# Shaping a nanobody against a MecI-family regulator

Our target is a MecI-family transcriptional regulator from an Actinomycetota bacterium, possibly just one domain of it: MAREPVLESAVMATLWDTSVWMTPGDMQPRLPGDLALTTVGTVMSRLWRKGLLIRQKRGRAYEYRPAESREEYTAQRMSEILTAAREPSVALHRFIELLPHRDRRNLRRALEREDS

Our binder is a 120-residue nanobody, and it starts as: EVQLVESGGGLVQPGGSLRLSCTTSTSISDLKIMGWYRQAPGKQRELVASIASTGYKSYADSMKGRFTISRDNARNTVFLEMNNLTTEDTAVYYCNAFKLISSDGADEYWGQGTQVTVSS

Predicted complex (target, then binder):
Amino acid sequence: MAREPVLESAVMATLWDTSVWMTPGDMQPRLPGDLALTTVGTVMSRLWRKGLLIRQKRGRAYEYRPAESREEYTAQRMSEILTAAREPSVALHRFIELLPHRDRRNLRRALEREDS
Amino acid sequence: EVQLVESGGGLVQPGGSLRLSCTTSTSISDLKIMGWYRQAPGKQRELVASIASTGYKSYADSMKGRFTISRDNARNTVFLEMNNLTTEDTAVYYCNAFKLISSDGADEYWGQGTQVTVSS
């Protein structure tokens, strides 16, 4: 059986890479393995229920698109990891220490734009 | 438990503009995605635009450049600016929202809709 987090990640990656509306039928051949159409449909419906996809009808099936960009999704995941830390401020400080000088400079620039 | 109230619909001439509003009964920051759908008589409901809590916007291809979605967190309101309207835009416009309940699920909410009629 397919592990749902791995399959969900593959579906999201495919949708971000294609930039088009996809039904479960469109998705099925793009995924590894011999997945049943109903399995693909269930995963896409679950991603929609999580607010990661938007959808509309195409005939009798739903077609899906990401609700947000890969970068926005990544930022949200980073925020969730940070806030789940025992001491988020310490974790953030350590993360900043790991950044290359270029990325640290870009972060400073972004914070200055937020202040203005 | 989340209530969505649309306003701003009405009758407009071709080439005209309208601004739809959708006000929520809860903090808009608690809603993962909000959006606008529309349904013309005899047609399936279709996405017009969506806006994620992060501010990321998505539009149906046919709406690009004419419609703009935006939000005002302080007023718990999402807007749809509709410009250069044509008779093809005549439909009931529905506000939609998703509120995350858990890591595995969300509740979906719909407004009752507001009629937009484009007619000379």

The site includes a helical patch around the target's Trp48, Arg49 and Lys50, strand residues from Leu53 to Arg58, and a stretch from Arg65 to Gln76 containing the acidic Glu68 and Glu72. The nanobody meets it with all three CDR loops and part of its framework. Numbering runs sequentially along each chain and follows no antibody scheme.

All the structures and outcomes here come from computation, and nothing has been measured at the bench. Each design is made from, and compared with, the best one so far, which we call the working design.

## 1. Positions 33 and 59

I33L/Y59F ranks far worse than the start. The binder's Ile33, in CDR1, lies against the target's Gly51, Ile54 and Ala67, while its Tyr59, in CDR2, hydrogen-bonds through the backbone to the target's Arg65. The variant cannot be placed reliably. Leucine branches differently and may fit less well, but we cannot separate the two replacements.

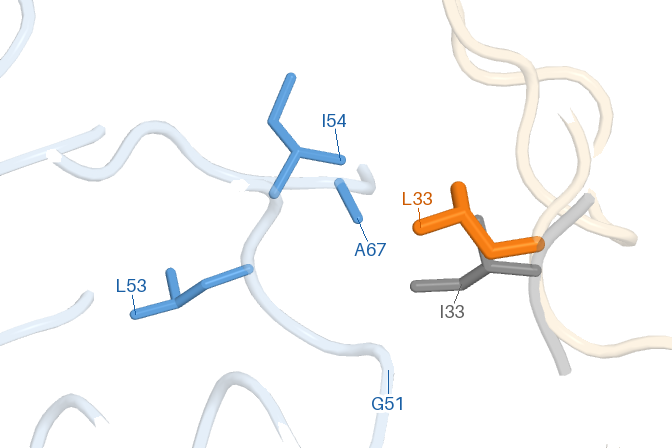
I33L near the target's Gly51, Ile54 and Ala67, with the old side chain gray, the new one orange and target residues blue. The close-ups each come from a single predicted structure, whose polar contacts are dashed; some don't hold up in repeat predictions, and the text doesn't count them.

## 2. Positions 54 and 56

T54S/Y56S is predicted to diminish binding. In CDR2, Thr54 gives up its hydrogen bond to the target's Glu72 and its contact with Gln76; the serine bonds to Glu68 and touches Glu72. The binder's Tyr56 spans the target's Ala67, Glu68, Ser69 and Glu72, whereas Ser56 reaches only Glu68. Losing that broad ring is a plausible cost.

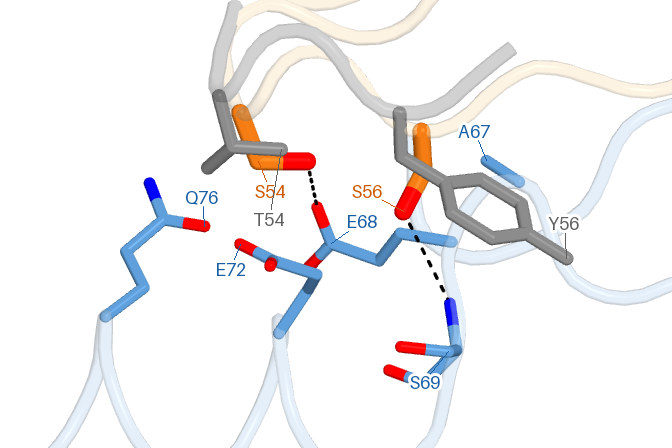
T54S/Y56S beside the target's Ala67, Glu68, Ser69, Glu72 and Gln76.

## 3. Position 56

With Y56N alone, predicted affinity is much lower, and no dependable binding arrangement emerges. Asparagine can form hydrogen bonds, but it presumably cannot cover the target from Ala67 to Glu72 as the ring does.

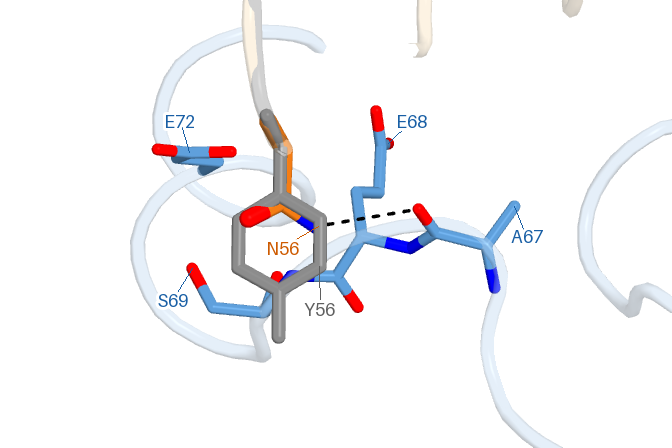
Y56N facing the target's Ala67, Glu68, Ser69 and Glu72.

## 4. Position 106

A106L ranks about the same. In CDR3, Ala106 shares a backbone hydrogen bond with the target's Arg49; leucine instead leans on Trp48 and Arg49. Meanwhile, the binder's Glu108 loses touch with Trp48, and its Thr54 with Gln76. Gains and losses may cancel, and we keep the starting design.

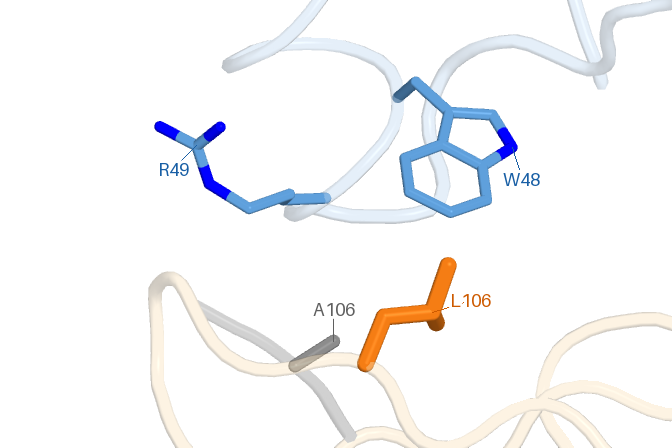
A106L next to the target's Trp48 and Arg49.

## 5. Position 105

G105D is predicted to boost binding. Gly105, in CDR3, only grazes the target's Arg49, while aspartate forms a salt bridge with it. Offering a negative charge to this positive side chain is the likely benefit. G105D enters the working design.

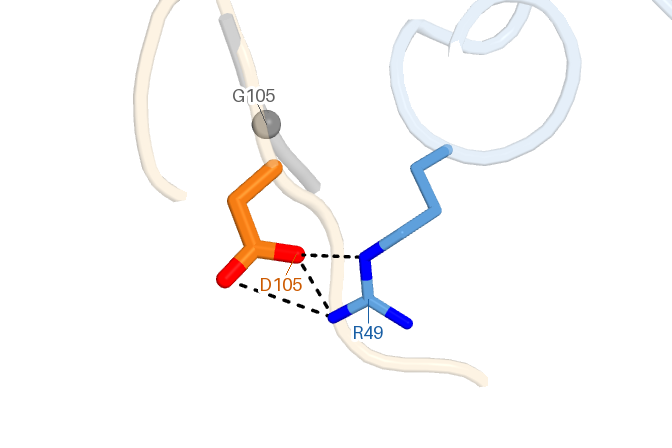
G105D with the target's Arg49.

## 6. Position 54

T54Y is computed to be unfavorable. In the current working design, Thr54 only brushes the target's Glu68, Glu72 and Gln76. Tyrosine does settle against Gln76, but the binder's Ala52 loses its contact with Glu68. A bulky ring here may disturb how CDR2 sits.

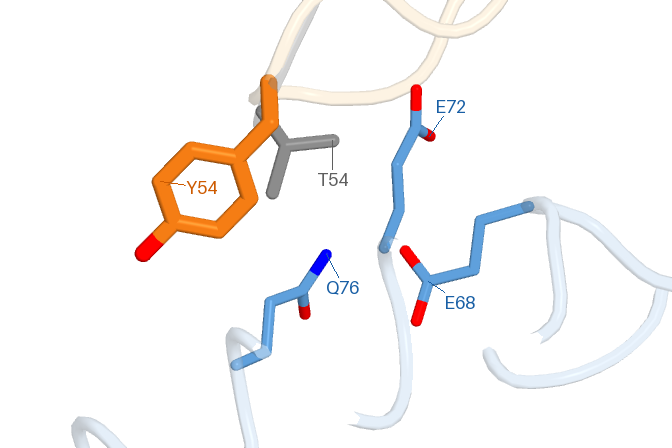
T54Y among the target's Glu68, Glu72 and Gln76.

## 7. Position 59

Y59L leaves predicted affinity essentially unchanged. The binder's Tyr59 now hardly reaches the target's Arg65, and the same goes for leucine. The contact between the binder's Ala52 and the target's Glu68 drops out without evident cost. We keep tyrosine.

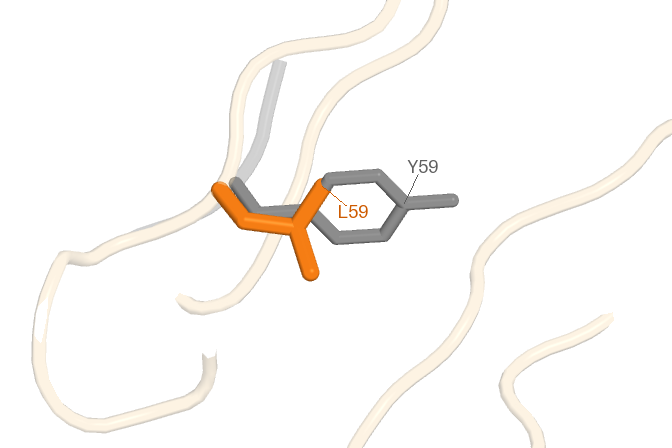
Y59L, with no target residue near enough to draw.

## 8. Positions 56 and 98

Y56S/F98Y is predicted to bind more weakly. Ser56 hydrogen-bonds to the target's Glu72 but lacks the ring's broad coverage. In CDR3, Phe98 rests across the target's Trp48, Arg49 and Gly51; tyrosine engages only Trp48, adding a hydrogen bond to it. The binder's Thr54 also bonds to Glu68. These polar gains apparently fail to repay the lost packing, though either replacement could be responsible.

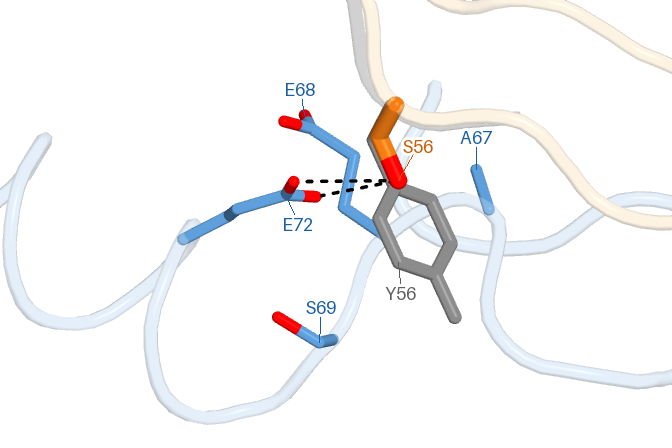
Y56S near the target's Ala67, Glu68, Ser69 and Glu72.

## 9. Position 59

Y59R makes little difference to the ranking. A positive charge might be expected to repel the target's Arg65, but the new arginine, like the tyrosine, scarcely meets it.

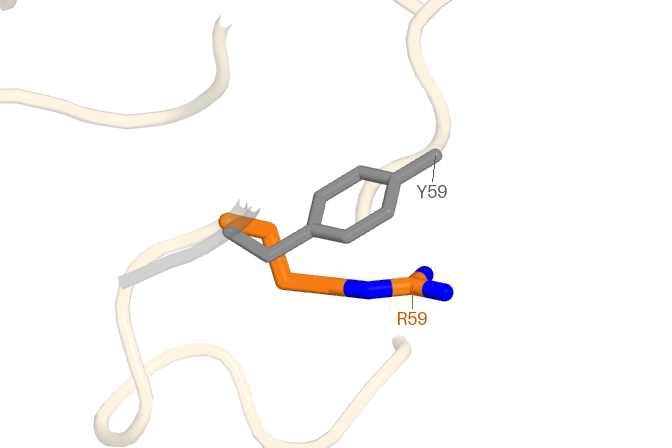
Y59R, with no target residue within drawing range.

## 10. Position 59

Y59D is computed to be roughly neutral. Aspartate could in principle pair with the target's Arg65, yet contact stays marginal. With hydrophobic, positive and negative replacements all tolerated, this side chain seems to contribute little, and Tyr59 stays.

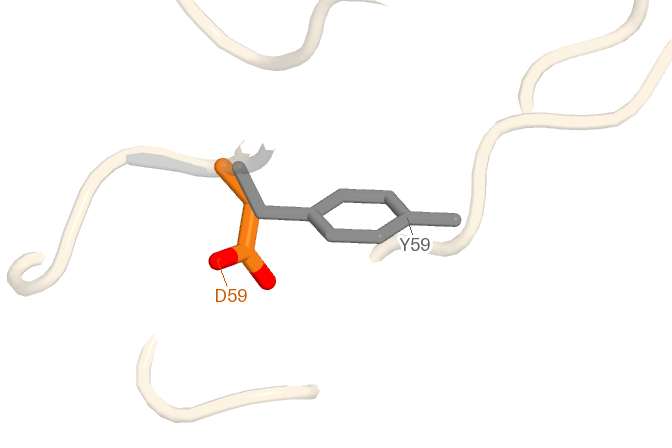
Y59D, shown without target residues because none is close enough.

## 11. Position 103

With S103Q, predicted binding holds about level. Serine and the longer glutamine both merely skim the target's Lys50 from CDR3. A hydrogen bond appears between the binder's Thr54 and the target's Glu68, without a clear benefit. We retain serine.

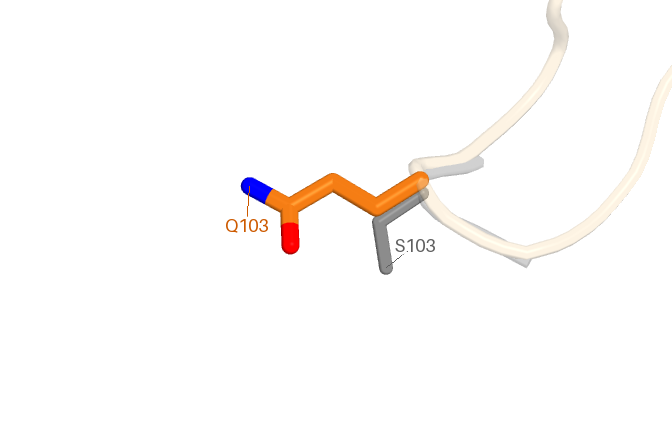
Q103 replacing S103, with no target residue close enough to show.

## 12. Positions 52 and 54

A52L/T54S is predicted to bind more tightly. In CDR2, Ala52 touches the target's Glu68, and leucine extends that contact to Ala67. Ser54, like threonine, stays on the fringe. The binder's Tyr56 gains a hydrogen bond to the backbone of the target's Ser69, and the backbone of its Ala106 gains one to Arg49.

There are losses too: the binder's Lys32 gives up its contact with Gly51 and its salt bridge to Glu68, and Ile33 leaves Ala67. Leucine may fill the space by Ala67 better, but neither replacement is tested alone. Both join the working design.

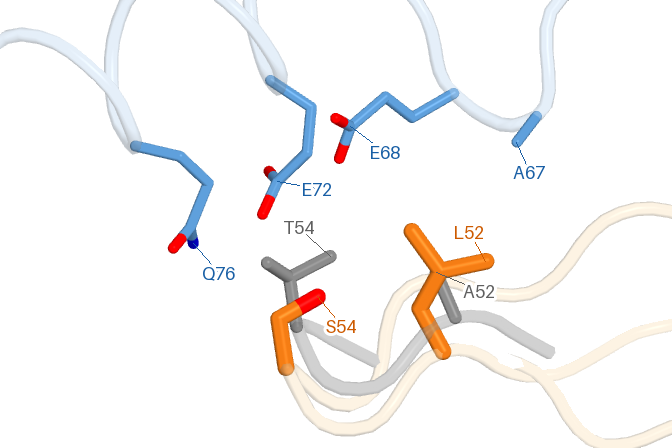
A52L/T54S beside the target's Ala67, Glu68, Glu72 and Gln76.

## 13. Position 56

Y56S, on its own, sharply lowers predicted affinity. The binder's Tyr56 now lies along the target's Glu68, Ser69 and Glu72 and bonds to the Ser69 backbone. Serine keeps only a faint touch on the glutamates. A new contact between the framework's Leu47 and the target's Ile54 does not compensate. Here we can assign the loss to removing the tyrosine.

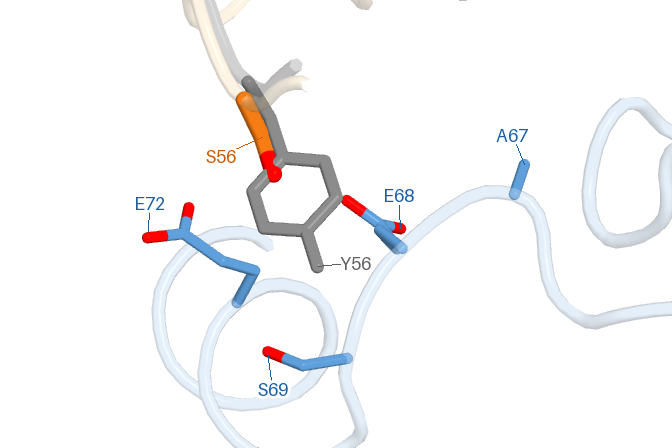
Y56S opposite the target's Ala67, Glu68, Ser69 and Glu72.

## 14. Positions 56 and 100

Y56F/L100F ranks much worse and yields no trustworthy model of the complex. Phe56 keeps the ring but lacks the hydroxyl, which may supply the bond to the target's Ser69. In CDR3, Leu100 only skirts the target's Arg49, Lys50 and Gly51, and a larger ring might crowd them. Either explanation remains possible.

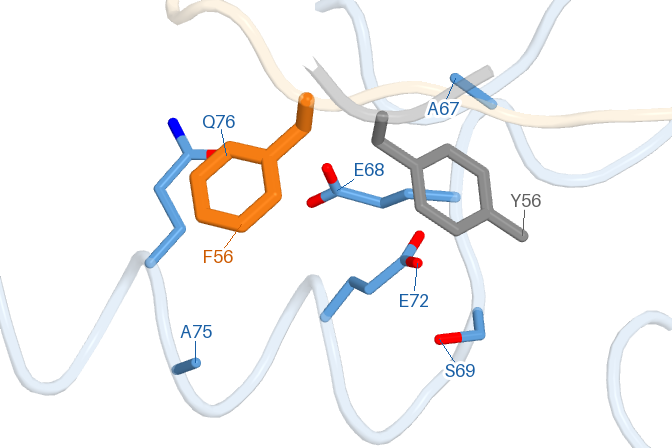
Y56F with the target's Ala67, Glu68, Ser69, Glu72, Ala75 and Gln76.

## 15. Positions 98 and 108

F98A/E108K is computed to be strongly unfavorable. The binder's Phe98 and Glu108 both rest against the target's Trp48, with Phe98 also covering Arg49 and Gly51. Neither new residue holds a consistent contact, and the nanobody binds differently in the model. Removing the ring and adding positive charge near a basic patch could both contribute.

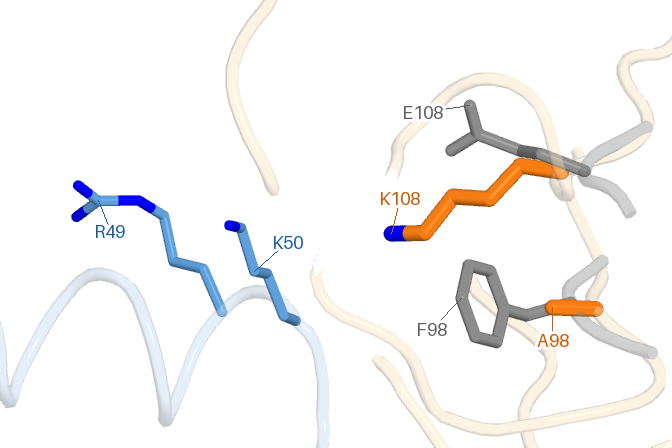
F98A/E108K near the target's Arg49 and Lys50, with the old binder laid onto the new pose.

## 16. Position 56

Y56I is predicted to diminish binding greatly, and the nanobody's placement becomes uncertain. Isoleucine offers neither a flat ring to lie along the target's Glu68, Ser69 and Glu72 nor a hydroxyl. Hydrophobic bulk alone appears insufficient.

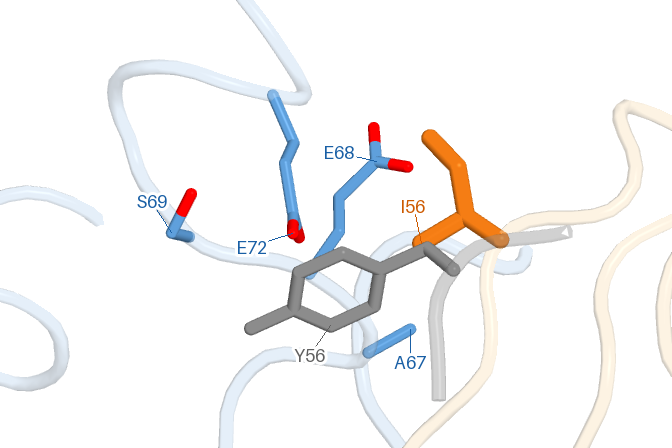
Y56I by the target's Ala67, Glu68, Ser69 and Glu72.

## 17. Positions 33 and 105

For I33N/D105Q, predicted affinity is far lower, with no credible docked structure. Asparagine puts a polar group where the binder's Ile33 meets the target's Gly51 and Ile54. Glutamine removes the charge that pairs Asp105 with the target's Arg49. Both are plausible costs, and their shares are unknown.

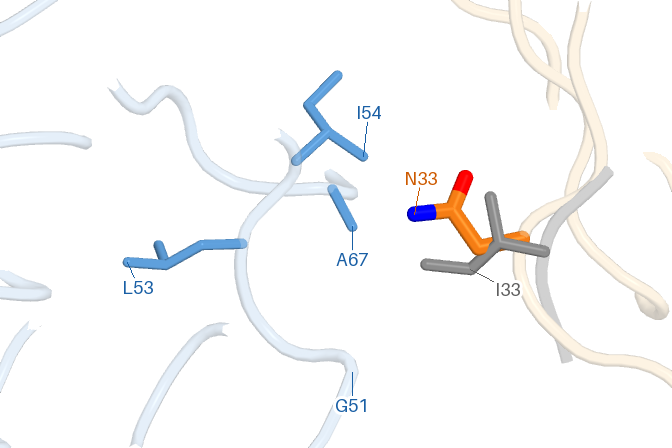
I33N near the target's Gly51, Leu53, Ile54 and Ala67, with the variant laid onto the earlier design's pose.

## 18. Position 106

A106G ranks better. Alanine's backbone already hydrogen-bonds to the target's Arg49, and glycine makes a backbone-to-backbone bond with it. The binder's Lys32 returns to the target's Gly51, now bonding to its backbone, and Leu100 settles against Lys50. Glycine's flexibility may help CDR3 seat itself. We carry A106G forward.

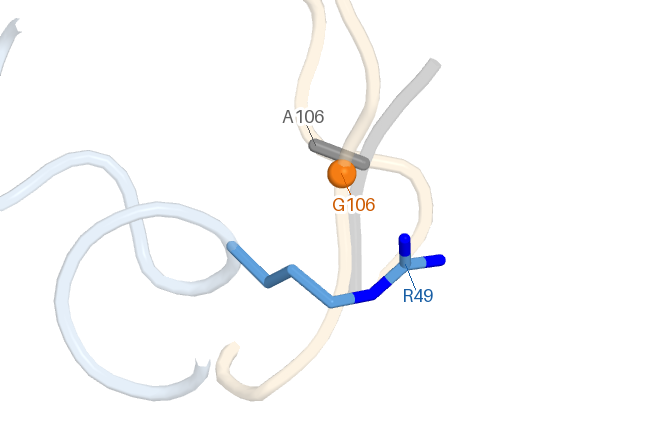
A106G alongside the target's Arg49.

## What this target wants

The best design overall carries A52L/T54S/G105D/A106G. It ranks far better than the start, and its interface is predicted with confidence: EVQLVESGGGLVQPGGSLRLSCTTSTSISDLKIMGWYRQAPGKQRELVASILSSGYKSYADSMKGRFTISRDNARNTVFLEMNNLTTEDTAVYYCNAFKLISSDDGDEYWGQGTQVTVSS

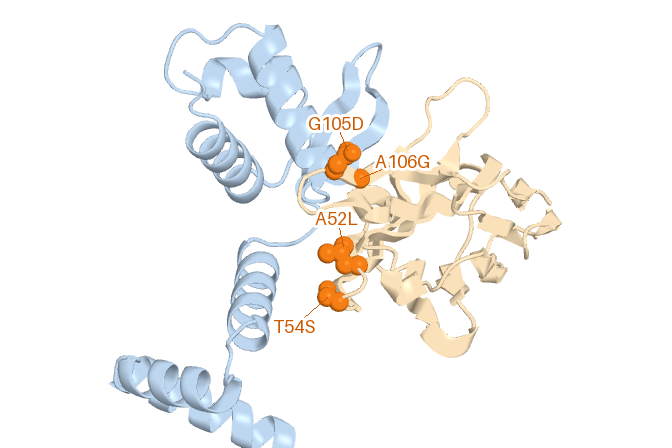
The whole final complex, with the target pale blue, the binder pale orange and the side chains that differ from the start as orange spheres.

The predictions most clearly favor tyrosine at binder position 56, along the target's Glu68, Ser69 and Glu72. Serine, asparagine and isoleucine each carry a large penalty. Nearby, they favor Leu52 against Ala67 and Glu68, together with a small Ser54.

At the target's basic helix, they favor Asp105 to pair with Arg49 and a glycine at 106 for backbone bonding. In the final model, the binder's Leu100 and Asp104 also contact Lys50, and its Glu108 forms a salt bridge with Arg55.

Ile33 against the target's Gly51 and Ile54, and Phe98 against Trp48, look worth keeping, though both are changed only alongside other residues. The framework's Tyr37, Gln44 and Leu47 hydrogen-bond along the target from Arg55 to Gly59, but are never varied. Binder positions 59 and 103 tolerate the single replacements tried.

The predictions argue against giving up Tyr56, putting a bulky ring at 54, or stripping CDR3 of its Phe98 ring and acidic charge together.